Mutations in a minibinder against an Actinokineospora single-stranded DNA-binding protein

The target is a single-stranded DNA-binding protein from Actinokineospora, or possibly one domain of it. The site lies across several strands and their adjoining loops, mixing arginines with nonpolar side chains.

Target sequence: MFETLVTMAGRLVDDPVQRRTGDGTVWARFRLVSTERRYDAEIADWVDGNVMFVSVHCWRTVGRNALSTLKRNDPVIVHGRMRIYGQTTELADNRDVQIDAYHLGLDLSRCDDVVRSAATEHAALAAVA

Starting binder, a helical minibinder of 82 residues: SAELARRLAAMTYEEAMAANNRWLDELLEFLDRMEAKNGGGEPPSEEDVALRRRFAREAPPMDRSHDEHEREHRRERRRQQQ

A model of the two together, with the target as the first chain:
Amino acid sequence: MFETLVTMAGRLVDDPVQRRTGDGTVWARFRLVSTERRYDAEIADWVDGNVMFVSVHCWRTVGRNALSTLKRNDPVIVHGRMRIYGQTTELADNRDVQIDAYHLGLDLSRCDDVVRSAATEHAALAAVA
Amino acid sequence: SAELARRLAAMTYEEAMAANNRWLDELLEFLDRMEAKNGGGEPPSEEDVALRRRFAREAPPMDRSHDEHEREHRRERRRQQQ
Repeated sequence: MFETLVTMAGRLVDDPVQRRTGDGTVWARFRLVSTERRYDAEIADWVDGNVMFVSVHCWRTVGRNALSTLKRNDPVIVHGRMRIYGQTTELADNRDVQIDAYHLGLDLSRCDDVVRSAATEHAALAAVA
Repeated sequence: SAELARRLAAMTYEEAMAANNRWLDELLEFLDRMEAKNGGGEPPSEEDVALRRRFAREAPPMDRSHDEHEREHRRERRRQQQ
């Protein structure tokens, strides 16, 4: 069986939400947006590029930690299996892109200052002034 | 998008975050609506297609290097004033 593996950087559109399967297994879901700017040599400036919207599904440990740690706007890198649902018609394309996250982490290149907390202190994902 | 980036750069940090959060609110509502249409077999309308393009055009920048540089300078000035 061949999987389509992808790596995507983006930020959360919403807080992760808890979901359950029919057999009661808990998992987490959030939407991710990725924007790409490209250089346009004709105007010597950056212009709009590709924008992707995907649904990220997180299971087991990844799901539990996403629910307890990640928030809307958090910058992340996700690596996992891509699946595409829906169909393209002659008039429109409304396909949904889903990533089953094998690996998920903060994108430190996109954070303001991040600090590591001591065992008795809260974790901090945002900038410290 | 260049216009959007300039407006965000000219705003206070608080105003920039509020604008970004409004964009995310609207995007989430749009994505939920598109998912519901997909589940119901309803195709996107021409307005939906145009709106998707508008979200892409008006997306806040993902390149944080300039914004990070500006925030670091602002934090340094604040520390020096304390």

The binder initially meets the site mainly through helix 2, with support from helix 3 and the loop between them. Each step mutates the baseline, meaning the best design so far, and is judged against it. All structures and outcomes here are computational predictions, untested by experiment.

Step 1. E35W, in helix 2, is predicted to be severely damaging. The glutamate forms salt bridges with target R29 and R31, and with tryptophan there the binder has no reliable placement. Losing the negative charge beside these arginines is a likely cause, though the bulky ring may also interfere.

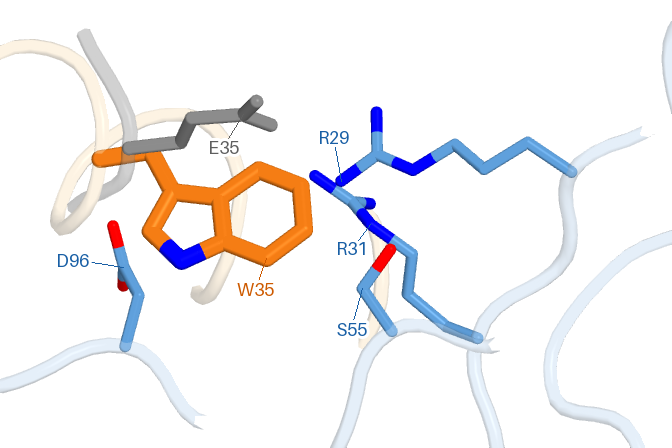
E35W laid onto the baseline pose near target R29 and R31, with the old side chain gray, the new one orange and target residues blue. The close-ups each come from a single predicted structure, whose polar contacts are dashed; a bond that most other predictions lack is treated as absent in the text.

Step 2. R71F, in helix 3, is predicted to be tolerated, with no real gain or loss. Neither arginine nor phenylalanine keeps a lasting contact with the target here. The binder shifts its pose without benefit, and the baseline stays.

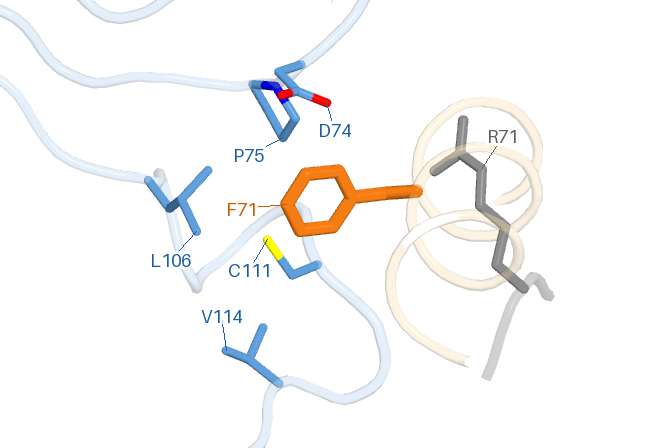
R71F, with the old binder laid onto the new pose, near target D74, P75 and L106.

Step 3. The prediction for M62Y, in helix 3, is advantageous. Methionine lies against target G10, R11 and T35, while tyrosine rests on R11. An aromatic ring can pair well with arginine, but the contacts alone do not explain the improvement. Y62 enters the baseline.

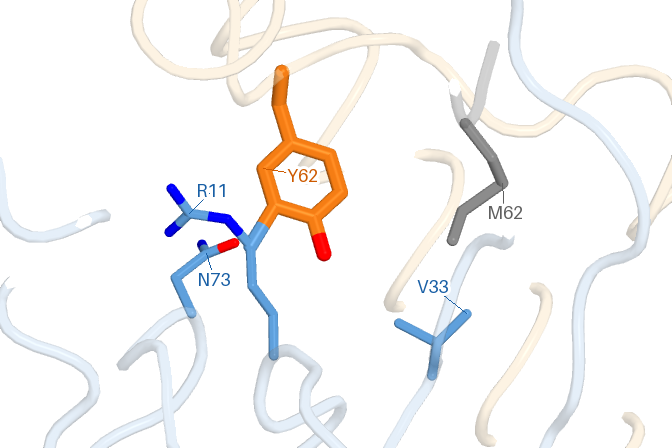
M62Y, with the old binder laid onto the new pose, near target R11, V33 and N73.

Step 4. L31A, in helix 2, is predicted to be damaging. Leucine spans target R31 and F53, whereas alanine reaches only F53. Binder A59 picks up target T35, but binder N21 loses its hydrogen bond to target N73. The short side chain probably leaves the nonpolar stem of the arginine less well covered.

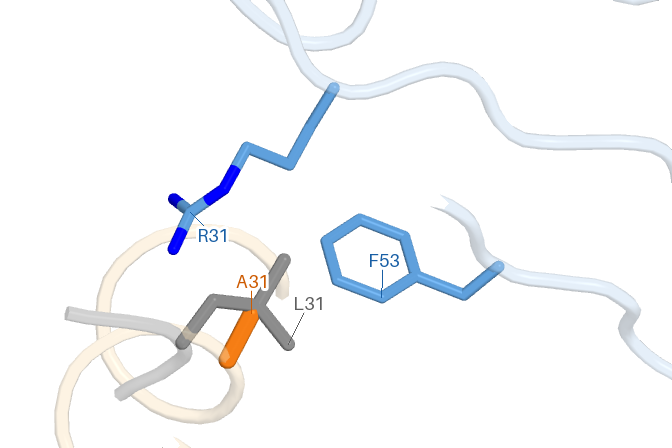
L31A beside target R31 and F53.

Step 5. For D25L, in helix 2, the predicted effect is severely damaging. Aspartate makes a salt bridge with target R72, which leucine cannot do, and the mutant finds no dependable pose. This suggests that the charge pair helps hold the helix in position.

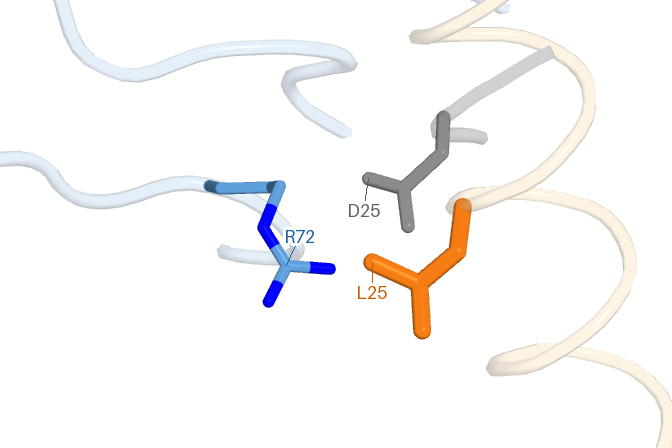
D25L beside target R72.

Step 6. N21D and M34Q, both in helix 2, are together predicted to be damaging. Position 21 keeps its backbone hydrogen bond with target R72 but loses the bond to N73. Methionine packs against target N94 and shares a backbone hydrogen bond with it, while glutamine only grazes it. New contacts from binder L24, V49 and R57 to target N73, L91 and D48, respectively, do not compensate. Either mutation could be responsible.

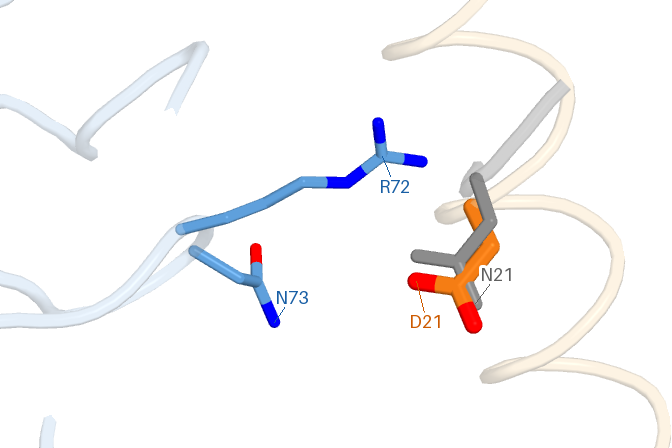
N21D beside target R72 and N73.

Step 7. Combining E35N in helix 2 with Y62E in helix 3 is predicted to be severely damaging. The baseline has salt bridges from E35 to target R29 and R31, and Y62 against target R11; the mutant has no trustworthy pose. Removing the charge at 35 could suffice, in keeping with step 1, but the effect of Y62E cannot be separated out.

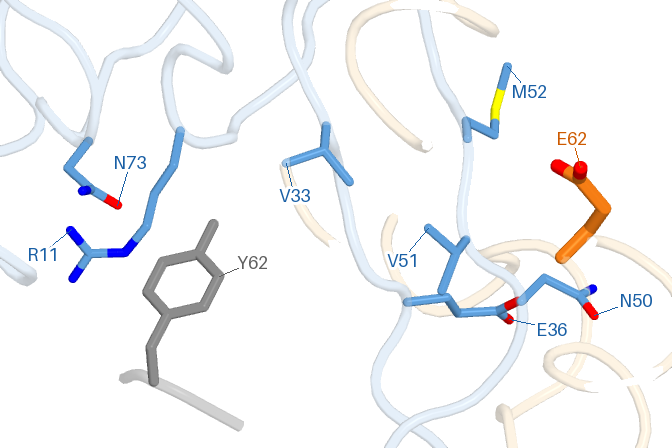
Y62E laid onto the baseline pose near target R11, V33 and N73.

Step 8. L24I, in helix 2, is predicted to be severely damaging. Isoleucine touches target V13 and R72 just as leucine does. Elsewhere, binder L31 loses target F53 and binder A59 gains target V51. These modest changes do not explain so large an effect, though branching close to the backbone may suit the helix or its seating poorly.

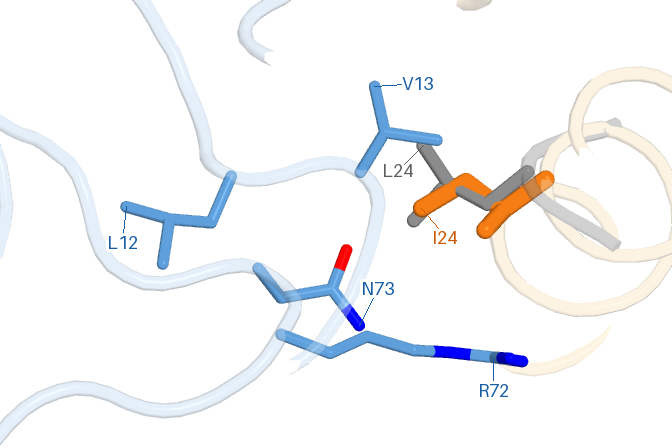
L24I among target L12, V13, R72 and N73.

Step 9. M34G in helix 2 with V49I in helix 3 comes out as damaging in the prediction. Glycine gives up methionine's hold on target N94, and isoleucine does not retain valine's contact with target A92. The pose shifts: binder L24 gains target N73, but hydrogen bonds from binder N21 to N73 and binder N38 to target N94 disappear. The pair appears to loosen the grip on the loop carrying N94, with neither mutation singled out.

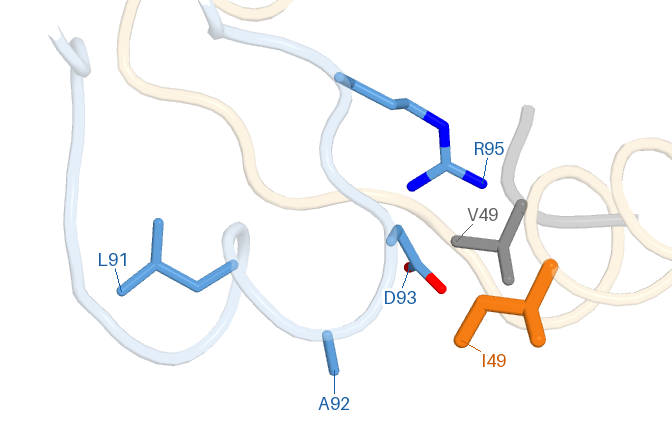
V49I near target L91, A92, D93 and R95.

Step 10. The helix 2 mutation L24K is predicted to be severely damaging. Leucine's packing against target V13 and R72 gives way to a complex with no settled pose. Lysine would put a positive charge beside both a nonpolar valine and an arginine, a plausible mismatch on each side.

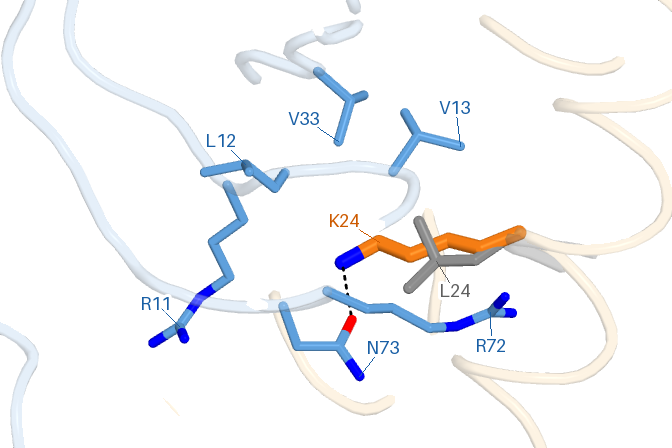
L24K near target R11, V13, R72 and N73.

Step 11. A59Y, in helix 3, is predicted to be damaging. Alanine only brushes target D48 and V51, while tyrosine packs against target T35. The added contact brings no advantage, perhaps because the ring is too large for the helix to sit comfortably.

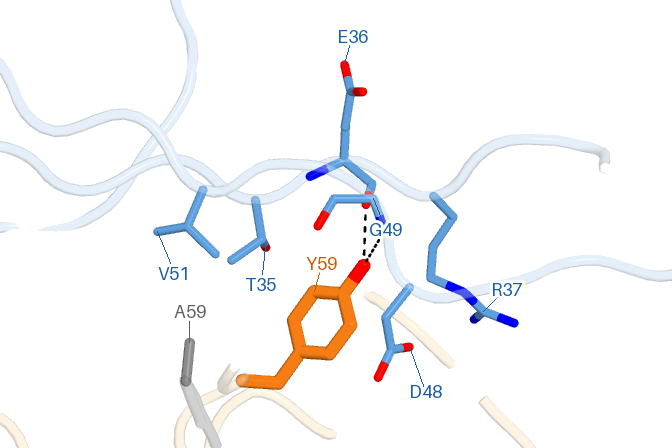
A59Y near target T35, R37, D48 and V51.

Step 12. Y62V, in helix 3, is predicted to be tolerated and about level with the baseline. Valine trades tyrosine's contact with target R11 for target T35, and binder N21 loses its hydrogen bond to target N73. A ring on R11 thus seems not to be essential, which tempers the reading of step 3. Y62 is retained.

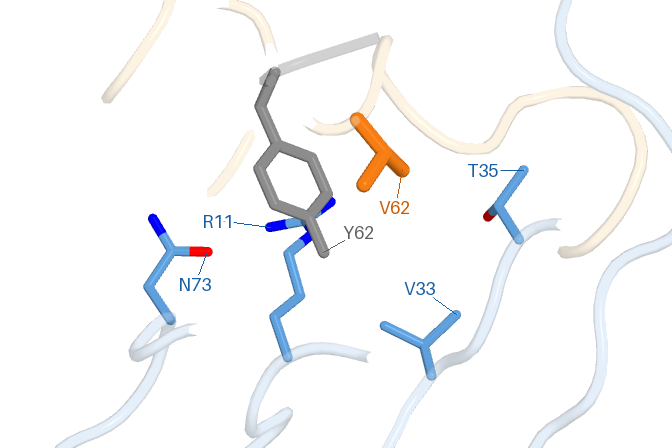
Y62V near target R11, V33 and T35.

Step 13. A damaging outcome is predicted for P61H, in helix 3. Proline makes glancing contact with target D48, and histidine is similarly marginal against target R37. The contacts offer little explanation; proline may matter more for the local backbone shape.

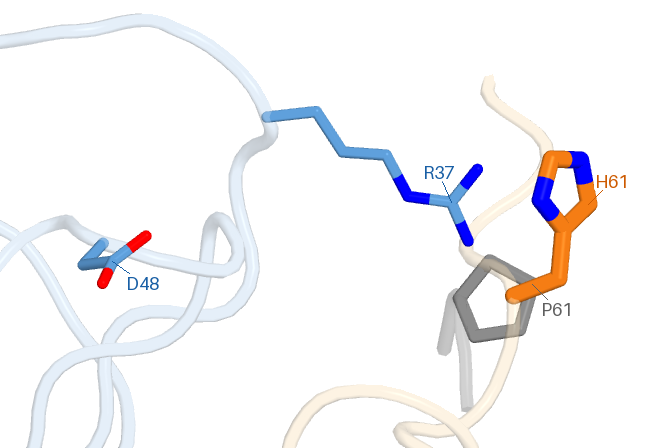
P61H near target R37 and D48.

Step 14. L24I in helix 2 paired with Y62N in helix 3 is predicted to be severely damaging. In the baseline, L24 lies on target V13 and R72 and Y62 on target R11, but the mutant cannot be placed with confidence. L24I alone is very costly in step 8, so this says little about asparagine at 62.

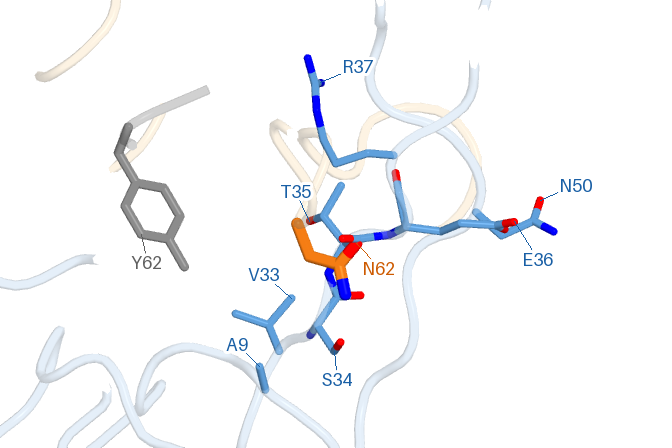
Y62N laid onto the baseline pose near target V33, T35 and R37.

Step 15. L24M, in helix 2, is predicted to be advantageous. Methionine keeps leucine's contacts with target V13 and R72 and extends to N73, while binder A59 settles against target V51. A longer, flexible, uncharged side chain seems to follow this surface well, without isoleucine's early branch or lysine's charge. M24 joins Y62 in the baseline.

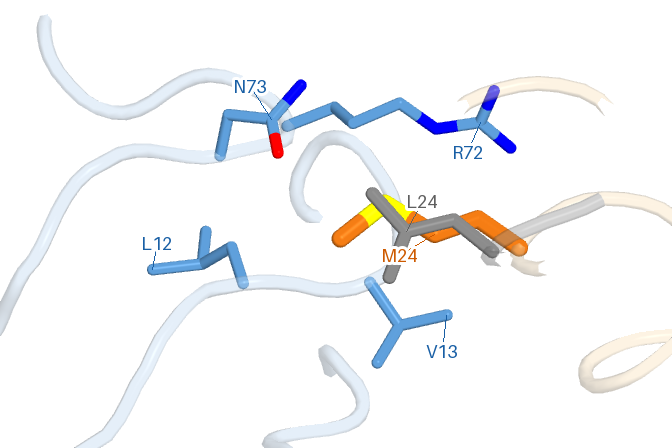
L24M among target L12, V13, R72 and N73.

Step 16. M24Y in helix 2 and E70Q in helix 3 are jointly predicted to be tolerated, leaving the standing unchanged. Tyrosine covers target V13, R72 and N73 as methionine does and adds a hydrogen bond to N73, while binder N20 loses its own bond to that residue. Binder Y62 gains a backbone hydrogen bond with target R11, and position 70 only skims target D112 in either form. There appears to be room for a ring at 24, but neither mutation is adopted.

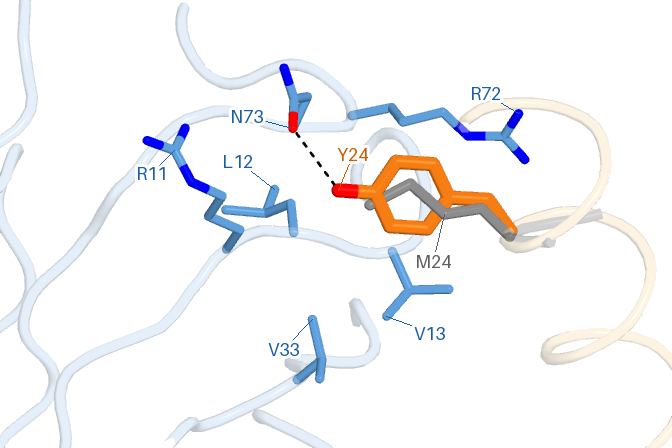
M24Y among target R11, V13, R72 and N73.

Step 17. H73R, in helix 3, is predicted to be tolerated, making no appreciable difference. Neither side chain engages the target consistently, so the added positive charge probably has little to act on. The baseline keeps histidine.

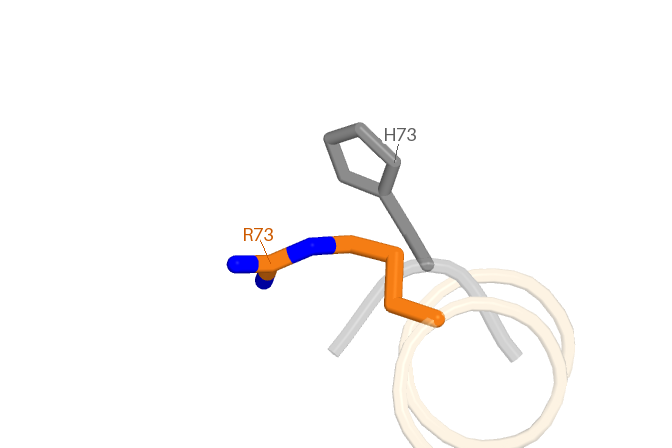
H73R, with no target residue close enough to be drawn.

Step 18. Together, M24Y in helix 2 and A59Y in helix 3 are predicted to be damaging. Y24 again keeps methionine's packing and bonds to target N73 as binder N20 lets go. Alanine at 59 touches target V51, and tyrosine spreads onto V33 and T35 as well. Binder D63 gains a salt bridge with target R11, but binder W23 loses V33 and binder Y62 loses T35. Steps 11 and 16 point to A59Y as the likelier cause, its ring perhaps displacing neighbors.

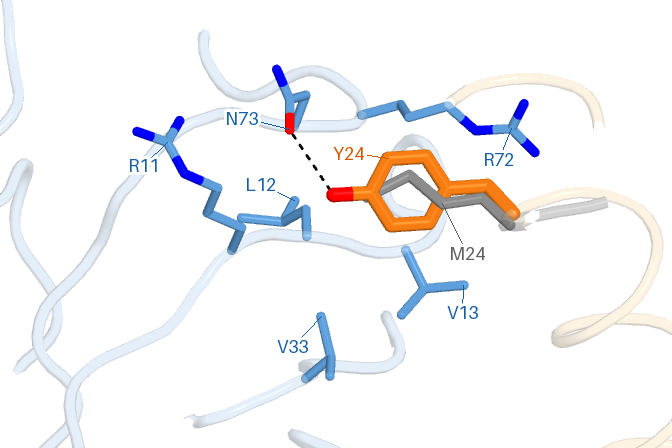
M24Y near target V13, V33, R72 and N73.

Step 19. P60L and H66W, both in helix 3, are predicted to be advantageous as a pair. Neither original residue holds a steady contact, whereas leucine packs against target R37 and D48 and tryptophan against target R11 and N73. Binder D63 gains a salt bridge with R11, and binder N21 a backbone hydrogen bond with target R72. Binder W23 loses target V33 and F53, and binder Y62 loses target T35. Larger nonpolar side chains probably anchor helix 3 over the arginines, though the credit cannot be divided. Both mutations are kept.

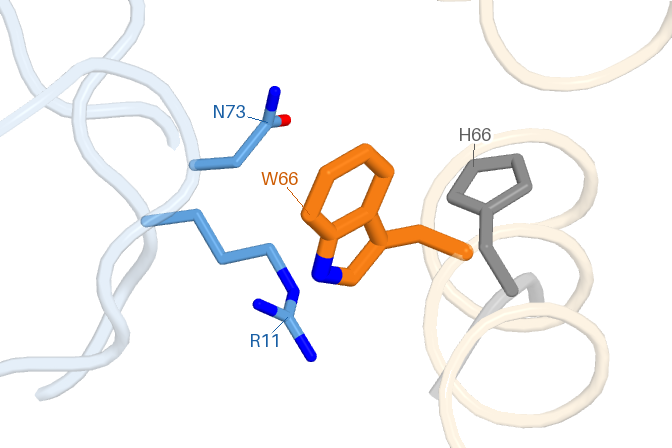
H66W beside target R11 and N73.

The best design overall carries L24M, P60L, M62Y and H66W. It is predicted to be far better than the starting binder, with a confidently modelled interface.

Final binder: SAELARRLAAMTYEEAMAANNRWMDELLEFLDRMEAKNGGGEPPSEEDVALRRRFAREALPYDRSWDEHEREHRRERRRQQQ

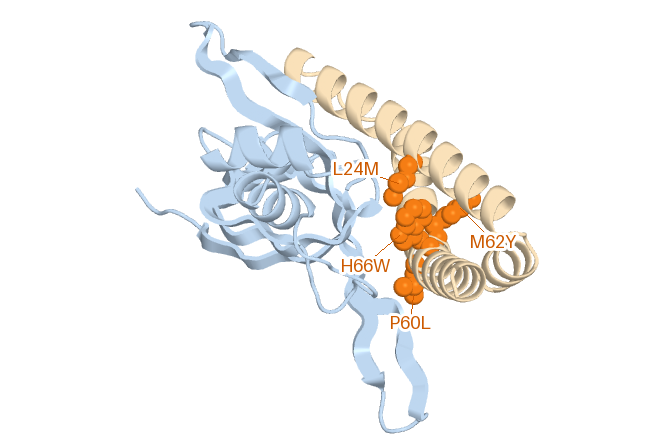
The final complex, with the target pale blue, the binder pale orange and side chains that differ from the start as orange spheres.

For this target, the predictions favor acidic side chains facing the arginines, with nonpolar packing between them. On helix 2, binder D25 pairs with target R72, and binder E35 with target R29 and R31. Binder D32 also pairs with R31, though it is never varied. Position 24 favors methionine against target V13, R72 and N73, and position 31 favors leucine over alanine against R31 and F53. Binder M34 and N38 hold target N94, and binder N20 and N21 supply hydrogen bonds around R72 and N73, although none of these is tested alone.

On helix 3, the predictions favor a small residue at 59 against target V51, proline at 61, and the combination of L60 on target R37 with W66 on target R11. Position 62 accepts tyrosine or valine. In the final model, binder D63 and D67 meet target arginines, including R110, while binder R71 and R78 pair with target D112 and D113.

The changes to avoid, by these predictions, are removing the negative charge at binder 25 or 35, placing isoleucine or lysine at 24, shrinking 31 to alanine, and putting tyrosine at 59 or histidine at 61.